A binder for this site had to handle mixed chemistry: greasy helix and strand surfaces lay beside charged side chains and backbone groups that needed polar partners. The target was an Asp23/Gls24 family envelope stress response protein from Intrasporangiaceae, and the binder was a nanobody, numbered sequentially along its chain. All structures and binding outcomes here were predictions, with no measurements behind them.

Target sequence: MFPSAGSDSADTLVVREWVLVGQLREVVVGIAGVTPTQIVVGLDANQCVSARVHITATYGAVLADAAGTVRDAVGATLVDLLGSDALPEDGVPVDVVIDDITP

Starting nanobody: EVQLVESGGGTVQPGGSLRLSCEVSGTISNIFATGWDRQAPGKQRELVATIFAGGRPIYADSVKGRFAISRDKDKNTVYLEMNNLKPEDTAVYYCDVLRLNPATGQPVYSWGQGTQVTVSS

In silico complex, binder last:
Amino acid sequence: MFPSAGSDSADTLVVREWVLVGQLREVVVGIAGVTPTQIVVGLDANQCVSARVHITATYGAVLADAAGTVRDAVGATLVDLLGSDALPEDGVPVDVVIDDITP
Amino acid sequence: EVQLVESGGGTVQPGGSLRLSCEVSGTISNIFATGWDRQAPGKQRELVATIFAGGRPIYADSVKGRFAISRDKDKNTVYLEMNNLKPEDTAVYYCDVLRLNPATGQPVYSWGQGTQVTVSS
Repeated sequence: MFPSAGSDSADTLVVREWVLVGQLREVVVGIAGVTPTQIVVGLDANQCVSARVHITATYGAVLADAAGTVRDAVGATLVDLLGSDALPEDGVPVDVVIDDITP
Repeated sequence: EVQLVESGGGTVQPGGSLRLSCEVSGTISNIFATGWDRQAPGKQRELVATIFAGGRPIYADSVKGRFAISRDKDKNTVYLEMNNLKPEDTAVYYCDVLRLNPATGQPVYSWGQGTQVTVSS
């Protein structure tokens, strides 16, 4: 659902974050045992593109390094969407935060 | 600072075609995506199409198969080919960019003044 039209920056930012975040969310939803709760993309202190991904995860997924899987998948997707020309050769820094662990 | 200049709007009959152009100038580094929104009278502004800096396009369901977005990197121009136009496509079409604000590190949207597309019998 798109927000109301107009020059309001908040409505426009939500629409554009939904497109980018929507692509990232689809990738994370495909990983067994995790549920994305929040995804943020911005610049880090070094003026480099970075992301923070909040998830809930099952205990088994945590043991199978779901955070690493999410980090790698989100990073790879950002490189694909944004192009490697504008990004560091080492890839996009992605922080994964596990907000909750379920049985 | 980014400037966006839209062109190519106009009036056509149902089934017709138009090509919109958006020339992007100014500080164009750190642009994540360029695309098109539209707003019809009395309706909410909606996404039409976006092309990410890496080349992947995204379309609204209502225009898939009829519209095609593309980019000419040499001219810093993004195009929207609109085919099989319908009266419900009547709207002001806005070119927009998603970029990072280098001072704050946050995503920022910028958009142009818009170009009118009218589809009438």

At the start, the binder's CDR2 met the target's helical residues V19, L20, Q23, D80, L81 and L82, while CDR3 reached the strand at G42 and L43. Binder D37 and D96 formed salt bridges with target R16. Each variant was compared with its parent, the best design up to that point.

For the D96->F/L100->N variant, predicted binding deteriorated sharply, and the starting design stayed the parent. In CDR3, D96 had paired with target R16 and L100 had rested against target G42 and L43; the variant could not be placed reliably. Losing a charge partner or making a greasy contact polar could each have been responsible.

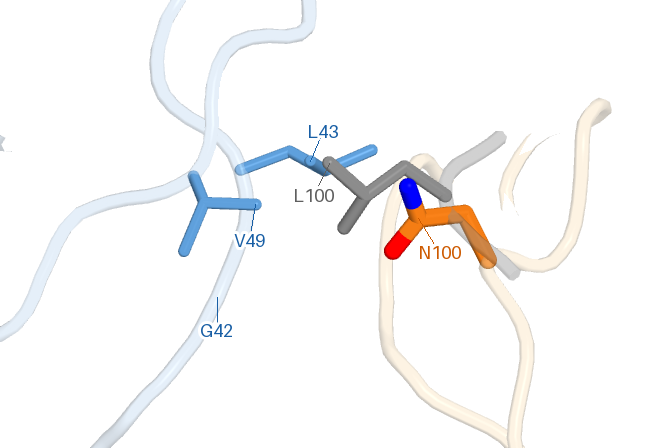
L100->N is shown near target G42, L43 and V49, with the old side chain gray, the new one orange and target residues blue. The close-ups each come from a single predicted structure, whose polar contacts are dashed; the text follows the consensus of the predictions, so the two can differ.

G54->M/N101->E rendered the binder neither more nor less potent in the prediction and was not kept. In CDR2, M54 retained the glycine's backbone hydrogen bond to target L81 and added contact with target D80 through G83, to no evident benefit. CDR3 position 101 only grazed target L43 with either side chain.

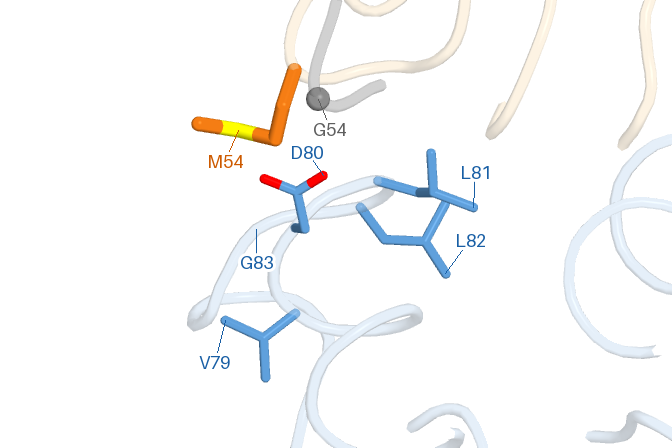
G54->M is shown beside target residues V79 through G83.

When R56->K was modeled, the complex was essentially unaffected, and the parent kept its arginine. This CDR2 position traded a salt bridge with target D80 for a hydrogen bond to target Q23 while still leaning on target L81. Either long, basic side chain seemed able to cover the leucine and find a polar partner.

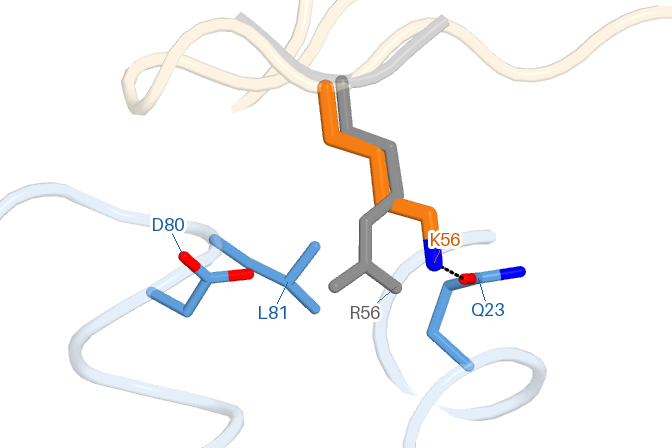
R56->K is shown with target Q23, D80 and L81.

As long as F32->L was included, the binder was expected to outbind its parent, and this variant became the new parent. In CDR1, the phenylalanine had touched target V49 and L82, whereas the leucine touched only L82. The contacts did not explain the gain.

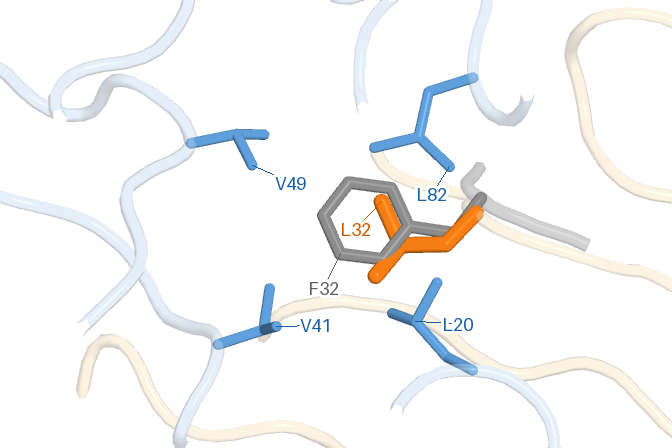
F32->L is shown among target L20, V41, V49 and L82.

Next came A53->S, which tended to leave predicted binding alone and was dropped. In CDR2, the alanine's contact with target L82 gave way to a hydrogen bond from the serine to that residue's backbone. Farther off, binder Y109 moved from target L13 to W18 and the V19 backbone, and binder W111 lost a backbone hydrogen bond to target G6. The gains and losses may have canceled.

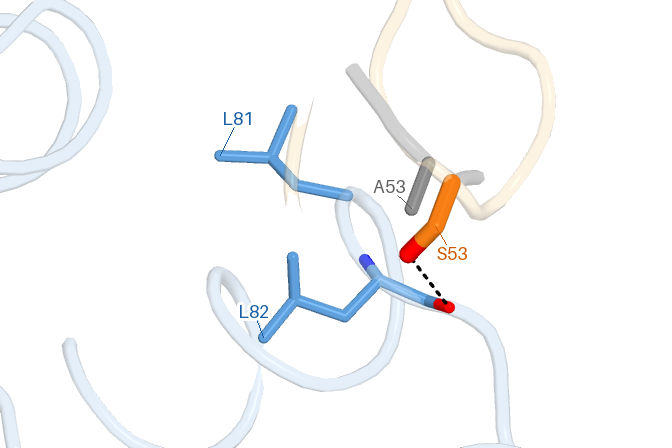
A53->S is shown next to target L81 and L82.

Judged against the parent, the L32->W/P107->L variant's modeled hold was neither firmer nor looser, so L32 and P107 stayed. The tryptophan extended beyond target L82 to L20, V41 and V49. In CDR3, P107 had contacted target E17, while the leucine only brushed target L13, L20 and V41; binder Y109 also left L13. There was evidently room for a large ring at 32, but the pair brought no net gain.

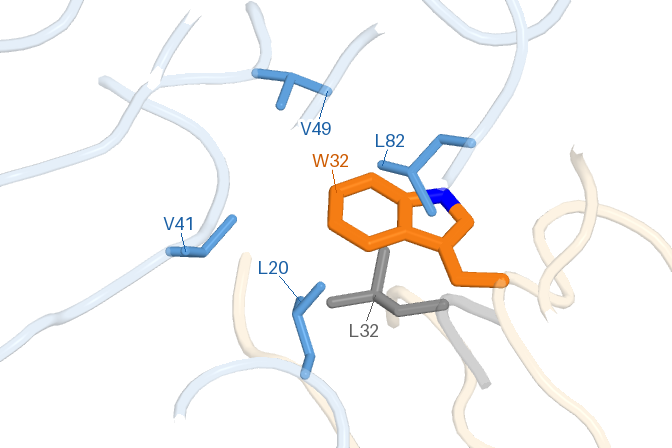
L32->W is shown among target L20, V41, V49 and L82.

For the F52->V/R56->Y variant, computed binding fell steeply, and both CDR2 mutations were discarded. F52 had spanned target V19, L20, Q23 and L81, and R56 had engaged target Q23, D80 and L81. No dependable complex emerged afterward. Valine was probably too short to cover that patch, and tyrosine could not form the salt bridge, but their effects were not separated.

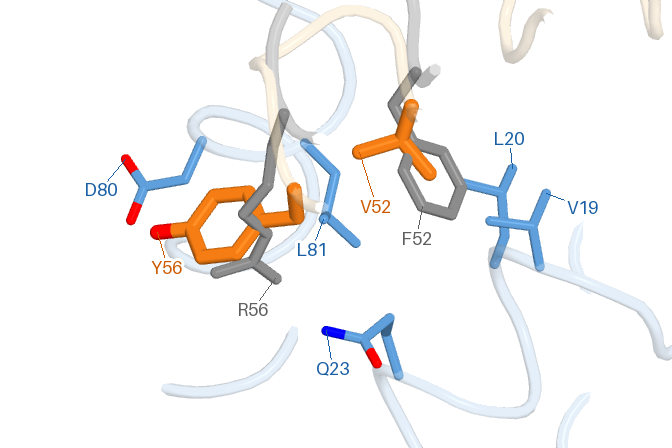
F52->V/R56->Y is shown with target V19, L20, Q23, D80 and L81.

L98->I/R99->P rendered the binder less potent in the model and was rejected. CDR3 position 98 moved from target L20 to R16, and the proline had no lasting contact where R99 had formed a salt bridge with target D8. The pose shifted, bringing binder L32 onto target L20 and breaking the backbone bond between binder W111 and target G6. The lost charge pair or a more constrained loop could have been the cause.

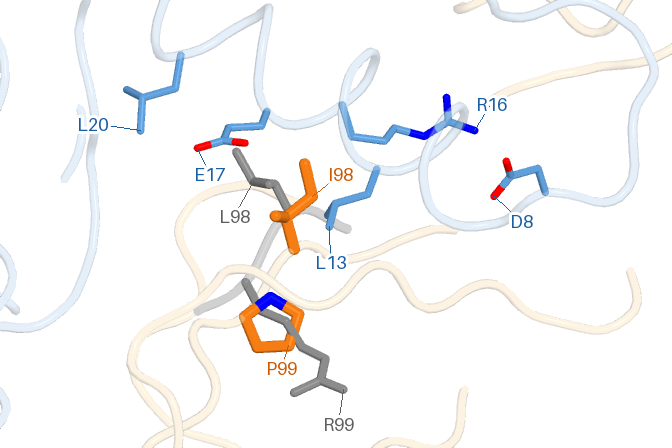
L98->I/R99->P is shown with target D8, L13, R16, E17 and L20.

When L32->M/L98->S was modeled, the complex was stabilized, and this variant became the parent. M32 kept target L82 and added W18, while S98 gave up target L20 to touch W18 and hydrogen-bond with it. Binder L100 and P107 also gained W18, P107 reached target A10, and binder Y109 left target L13. Gathering around the indole, which offers both a greasy face and a hydrogen-bond donor, plausibly helped, though neither mutation could be credited alone.

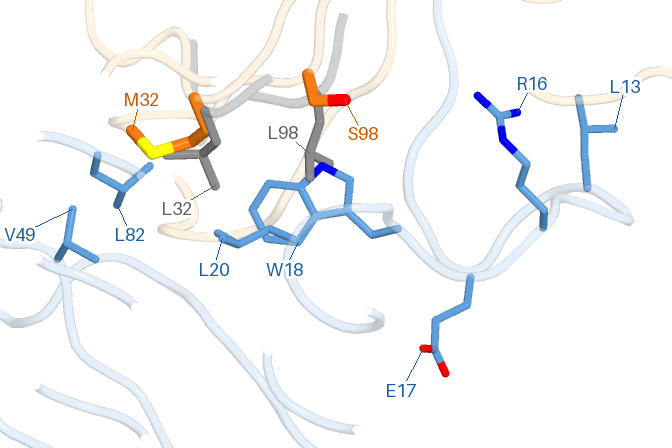
L32->M/L98->S is shown with target R16, W18, L20, V49 and L82.

With F52->D included, the binder was expected to underperform the parent by a wide margin, and F52 was retained. The ring had covered target V19, L20, Q23 and L81; with aspartate, no trustworthy binding arrangement was found. This single mutation suggested that a short, charged side chain was badly suited to the largely nonpolar patch.

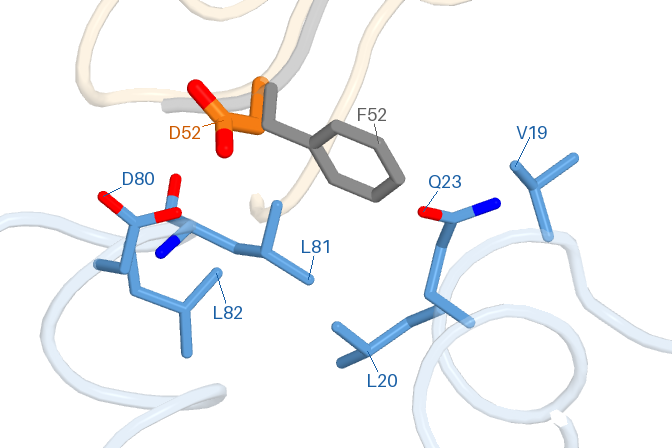
F52->D is shown with target V19, L20, Q23 and L81, the variant laid onto the earlier design's pose.

Then came Y109->R, which tended to leave computed binding where it was and was not adopted. In CDR3, the tyrosine's backbone hydrogen bond to target D8 was replaced by arginine contact with target W18. Binder P107 lost target A10, and binder W111 lost target S4 and D8. These contacts near the target's N-terminus appeared to be replaceable.

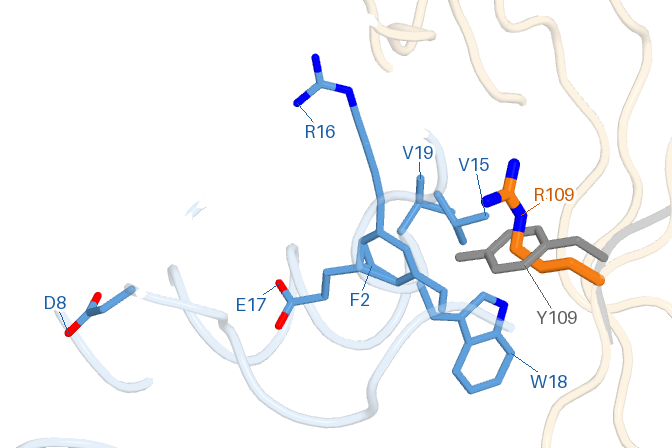
Y109->R is shown with target D8, R16, E17 and W18.

Judged against the parent, the G54->L/L100->I variant's predicted hold was looser, and it was set aside. L54 kept the backbone bond to target L81 and added contact with target L81, L82 and G83. I100 touched target W18, G42 and L43 just as leucine had, while binder P107 lost target A10. The contacts offered little explanation, although branching at either position might have fitted less comfortably.

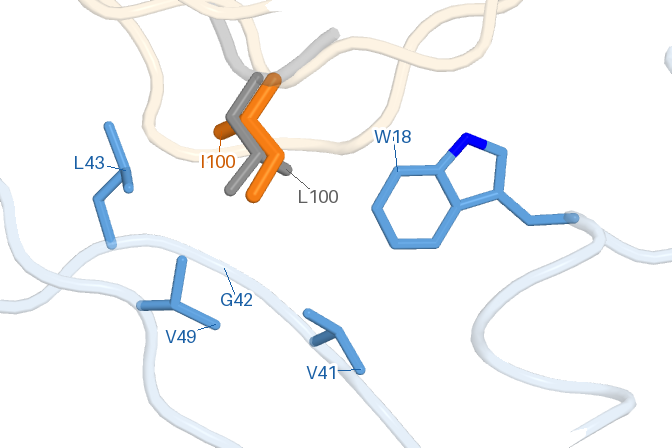
L100->I is shown against target W18, V41, G42, L43 and V49.

For the F52->L/S98->A variant, modeled binding deteriorated, and the parent stood. Of the phenylalanine's partners, L52 kept only target L81, and A98 lost the serine's hydrogen bond and contact with target W18. Binder P107, Y109 and W111 also lost contacts with target A10, D8 and S4, respectively. Both smaller side chains left surface uncovered, so either could have contributed.

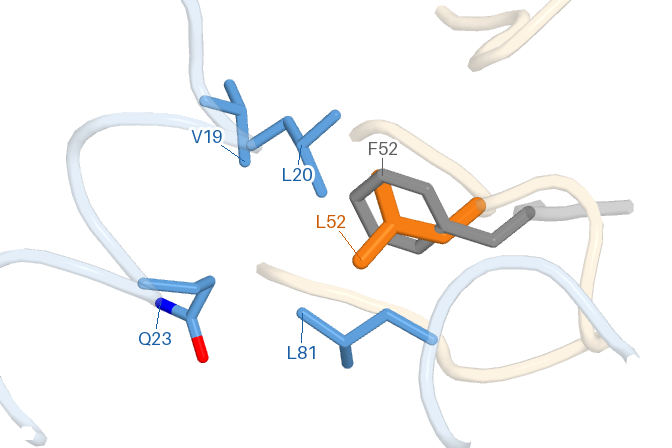
F52->L is shown with target V19, L20, Q23 and L81.

I58->P/L100->R rendered the binder much less potent by prediction and was discarded. I58 in CDR2 had lain against target Q23, and L100 against target W18, G42 and L43, but the variant found no credible pose. Proline may have distorted the binder's backbone, or arginine may have brought charge into a greasy spot.

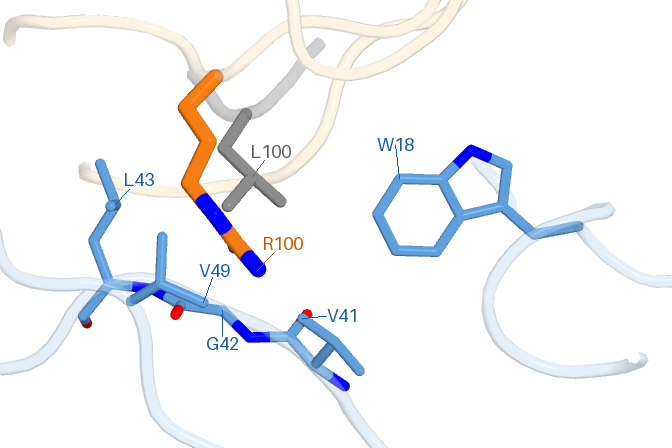
L100->R is shown near target W18, G42 and L43, the variant laid onto the earlier design's pose.

When F52->W was modeled, the complex was strongly destabilized, so phenylalanine stayed. Its contacts with target V19, L20, Q23 and L81 gave way to a placement too uncertain to interpret. Aromatic character was therefore not enough. Taken with the smaller replacements, this suggested a space closely matched to a phenyl ring.

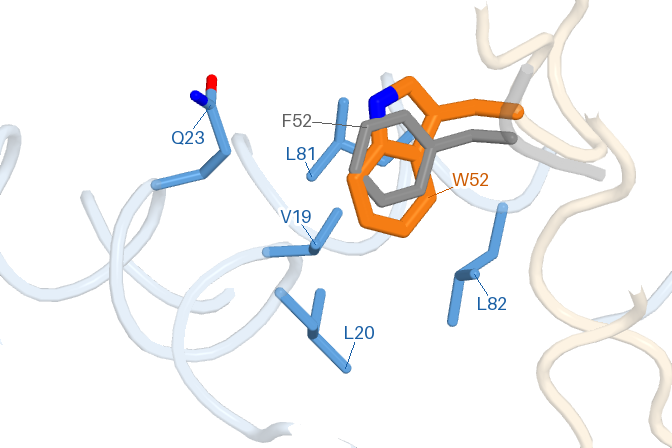
F52->W is shown among target V19, L20, Q23, L81 and L82.

As long as L100->Y was included, the binder was expected to underperform the parent, which kept its leucine. The tyrosine preserved contact with target W18, G42 and L43 and added target V41, including a hydrogen bond to its backbone. However, binder S98 lost its hydrogen bond to target W18, binder T50 left target V19, and binder P107 left target A10. The larger ring may have made its own contacts at its neighbors' expense.

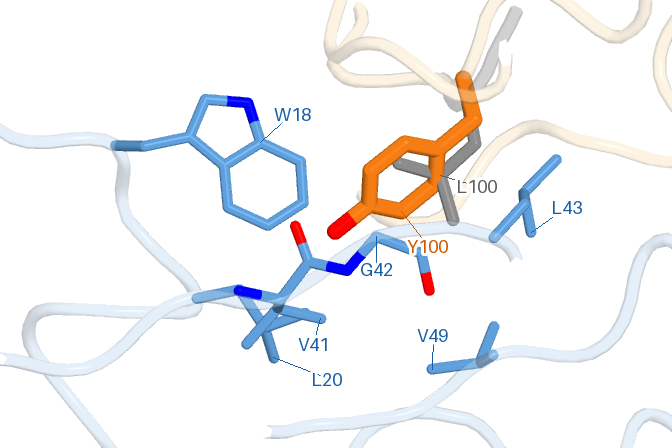
L100->Y is shown with target W18, V41, G42 and L43.

Next came A53->R/S98->E, which tended to improve predicted binding and became the parent. R53 kept target L82 and reached A86. In place of the serine's hydrogen bond to target W18, E98 formed a salt bridge with target R16, lay against W18 and V19, and hydrogen-bonded to the V19 and L20 backbone. A carboxylate suits such a cluster of a positive charge and backbone NH groups, though the mutations were not tested apart. Binder P107, Y109 and W111 lost their contacts with target A10, D8 and S4.

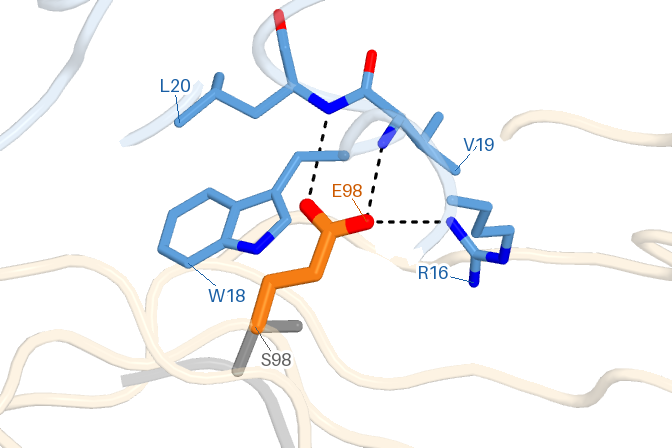
S98->E is shown with target R16, W18, V19 and L20.

Judged against the parent, the N101->P/P102->R variant's computed hold was far looser, and it was rejected. N101 had only skimmed target L43, whereas P101 met target W18 and G42 and made a backbone hydrogen bond with L43. R102 lost the proline's backbone hydrogen bond to target Q47 and scarcely reached L43 or Q47. The pose shifted: binder R56 gained a hydrogen bond to target Q23, but binder G105 lost its backbone bond to L43 and binder R53 left target A86. Moving the proline probably reshaped the CDR3 tip.

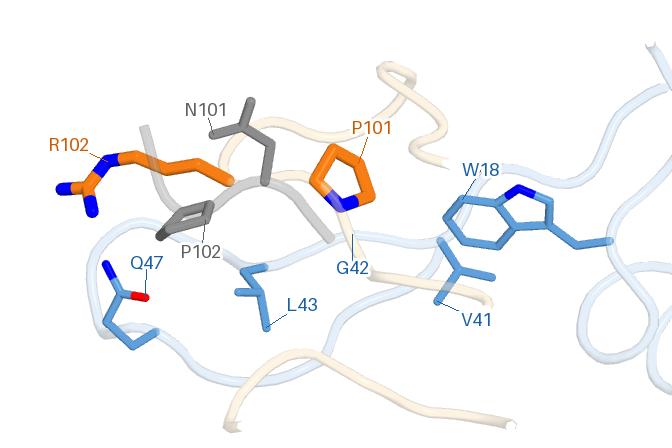
N101->P/P102->R is shown with target W18, G42, L43 and Q47, the old binder laid onto the new pose.

The best design overall carried F32->M/A53->R/L98->E relative to the start. It was predicted to bind far better than the starting nanobody, with a confidently modeled interface.

Final nanobody: EVQLVESGGGTVQPGGSLRLSCEVSGTISNIMATGWDRQAPGKQRELVATIFRGGRPIYADSVKGRFAISRDKDKNTVYLEMNNLKPEDTAVYYCDVERLNPATGQPVYSWGQGTQVTVSS

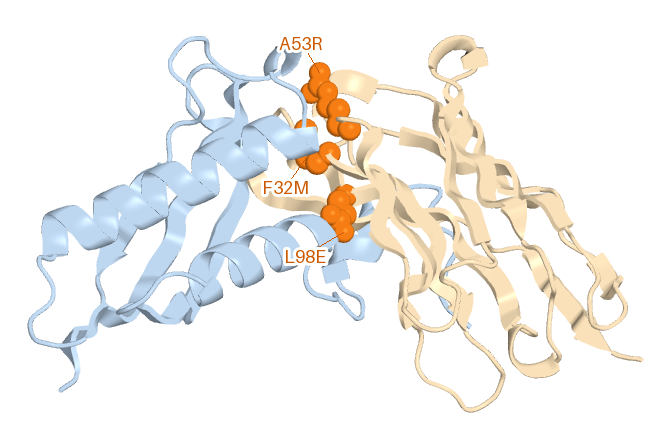
The whole final complex is shown with the target pale blue, the binder pale orange and the side chains that differ from the start as orange spheres.

For this target, the predictions favored closely fitted nonpolar side chains alongside an acidic cluster. Phenylalanine at binder 52 covered target V19, L20, Q23 and L81, leucine at 100 lay on target W18 and the V41 to L43 strand, and methionine at 32 reached target W18, L20, V49 and L82. Binder D37, D96 and E98 all paired with target R16, with E98 also bonding to the V19 and L20 backbone. A long basic residue suited position 56 beside target D80 and L81, and R53 extended to target A86. Backbone hydrogen bonds tied binder G54, P102 and G105 to target L81, Q47 and L43, respectively.

The predictions argued against replacing F52 or L100, since every variant that did so fared worse, and against new prolines at 58, 99 or 101, although each came with a second mutation. Binder 53 and 109 were more tolerant. Extra contacts alone were a poor guide, and the favored design kept the central nonpolar fit while giving the target's charge and backbone donors suitable partners.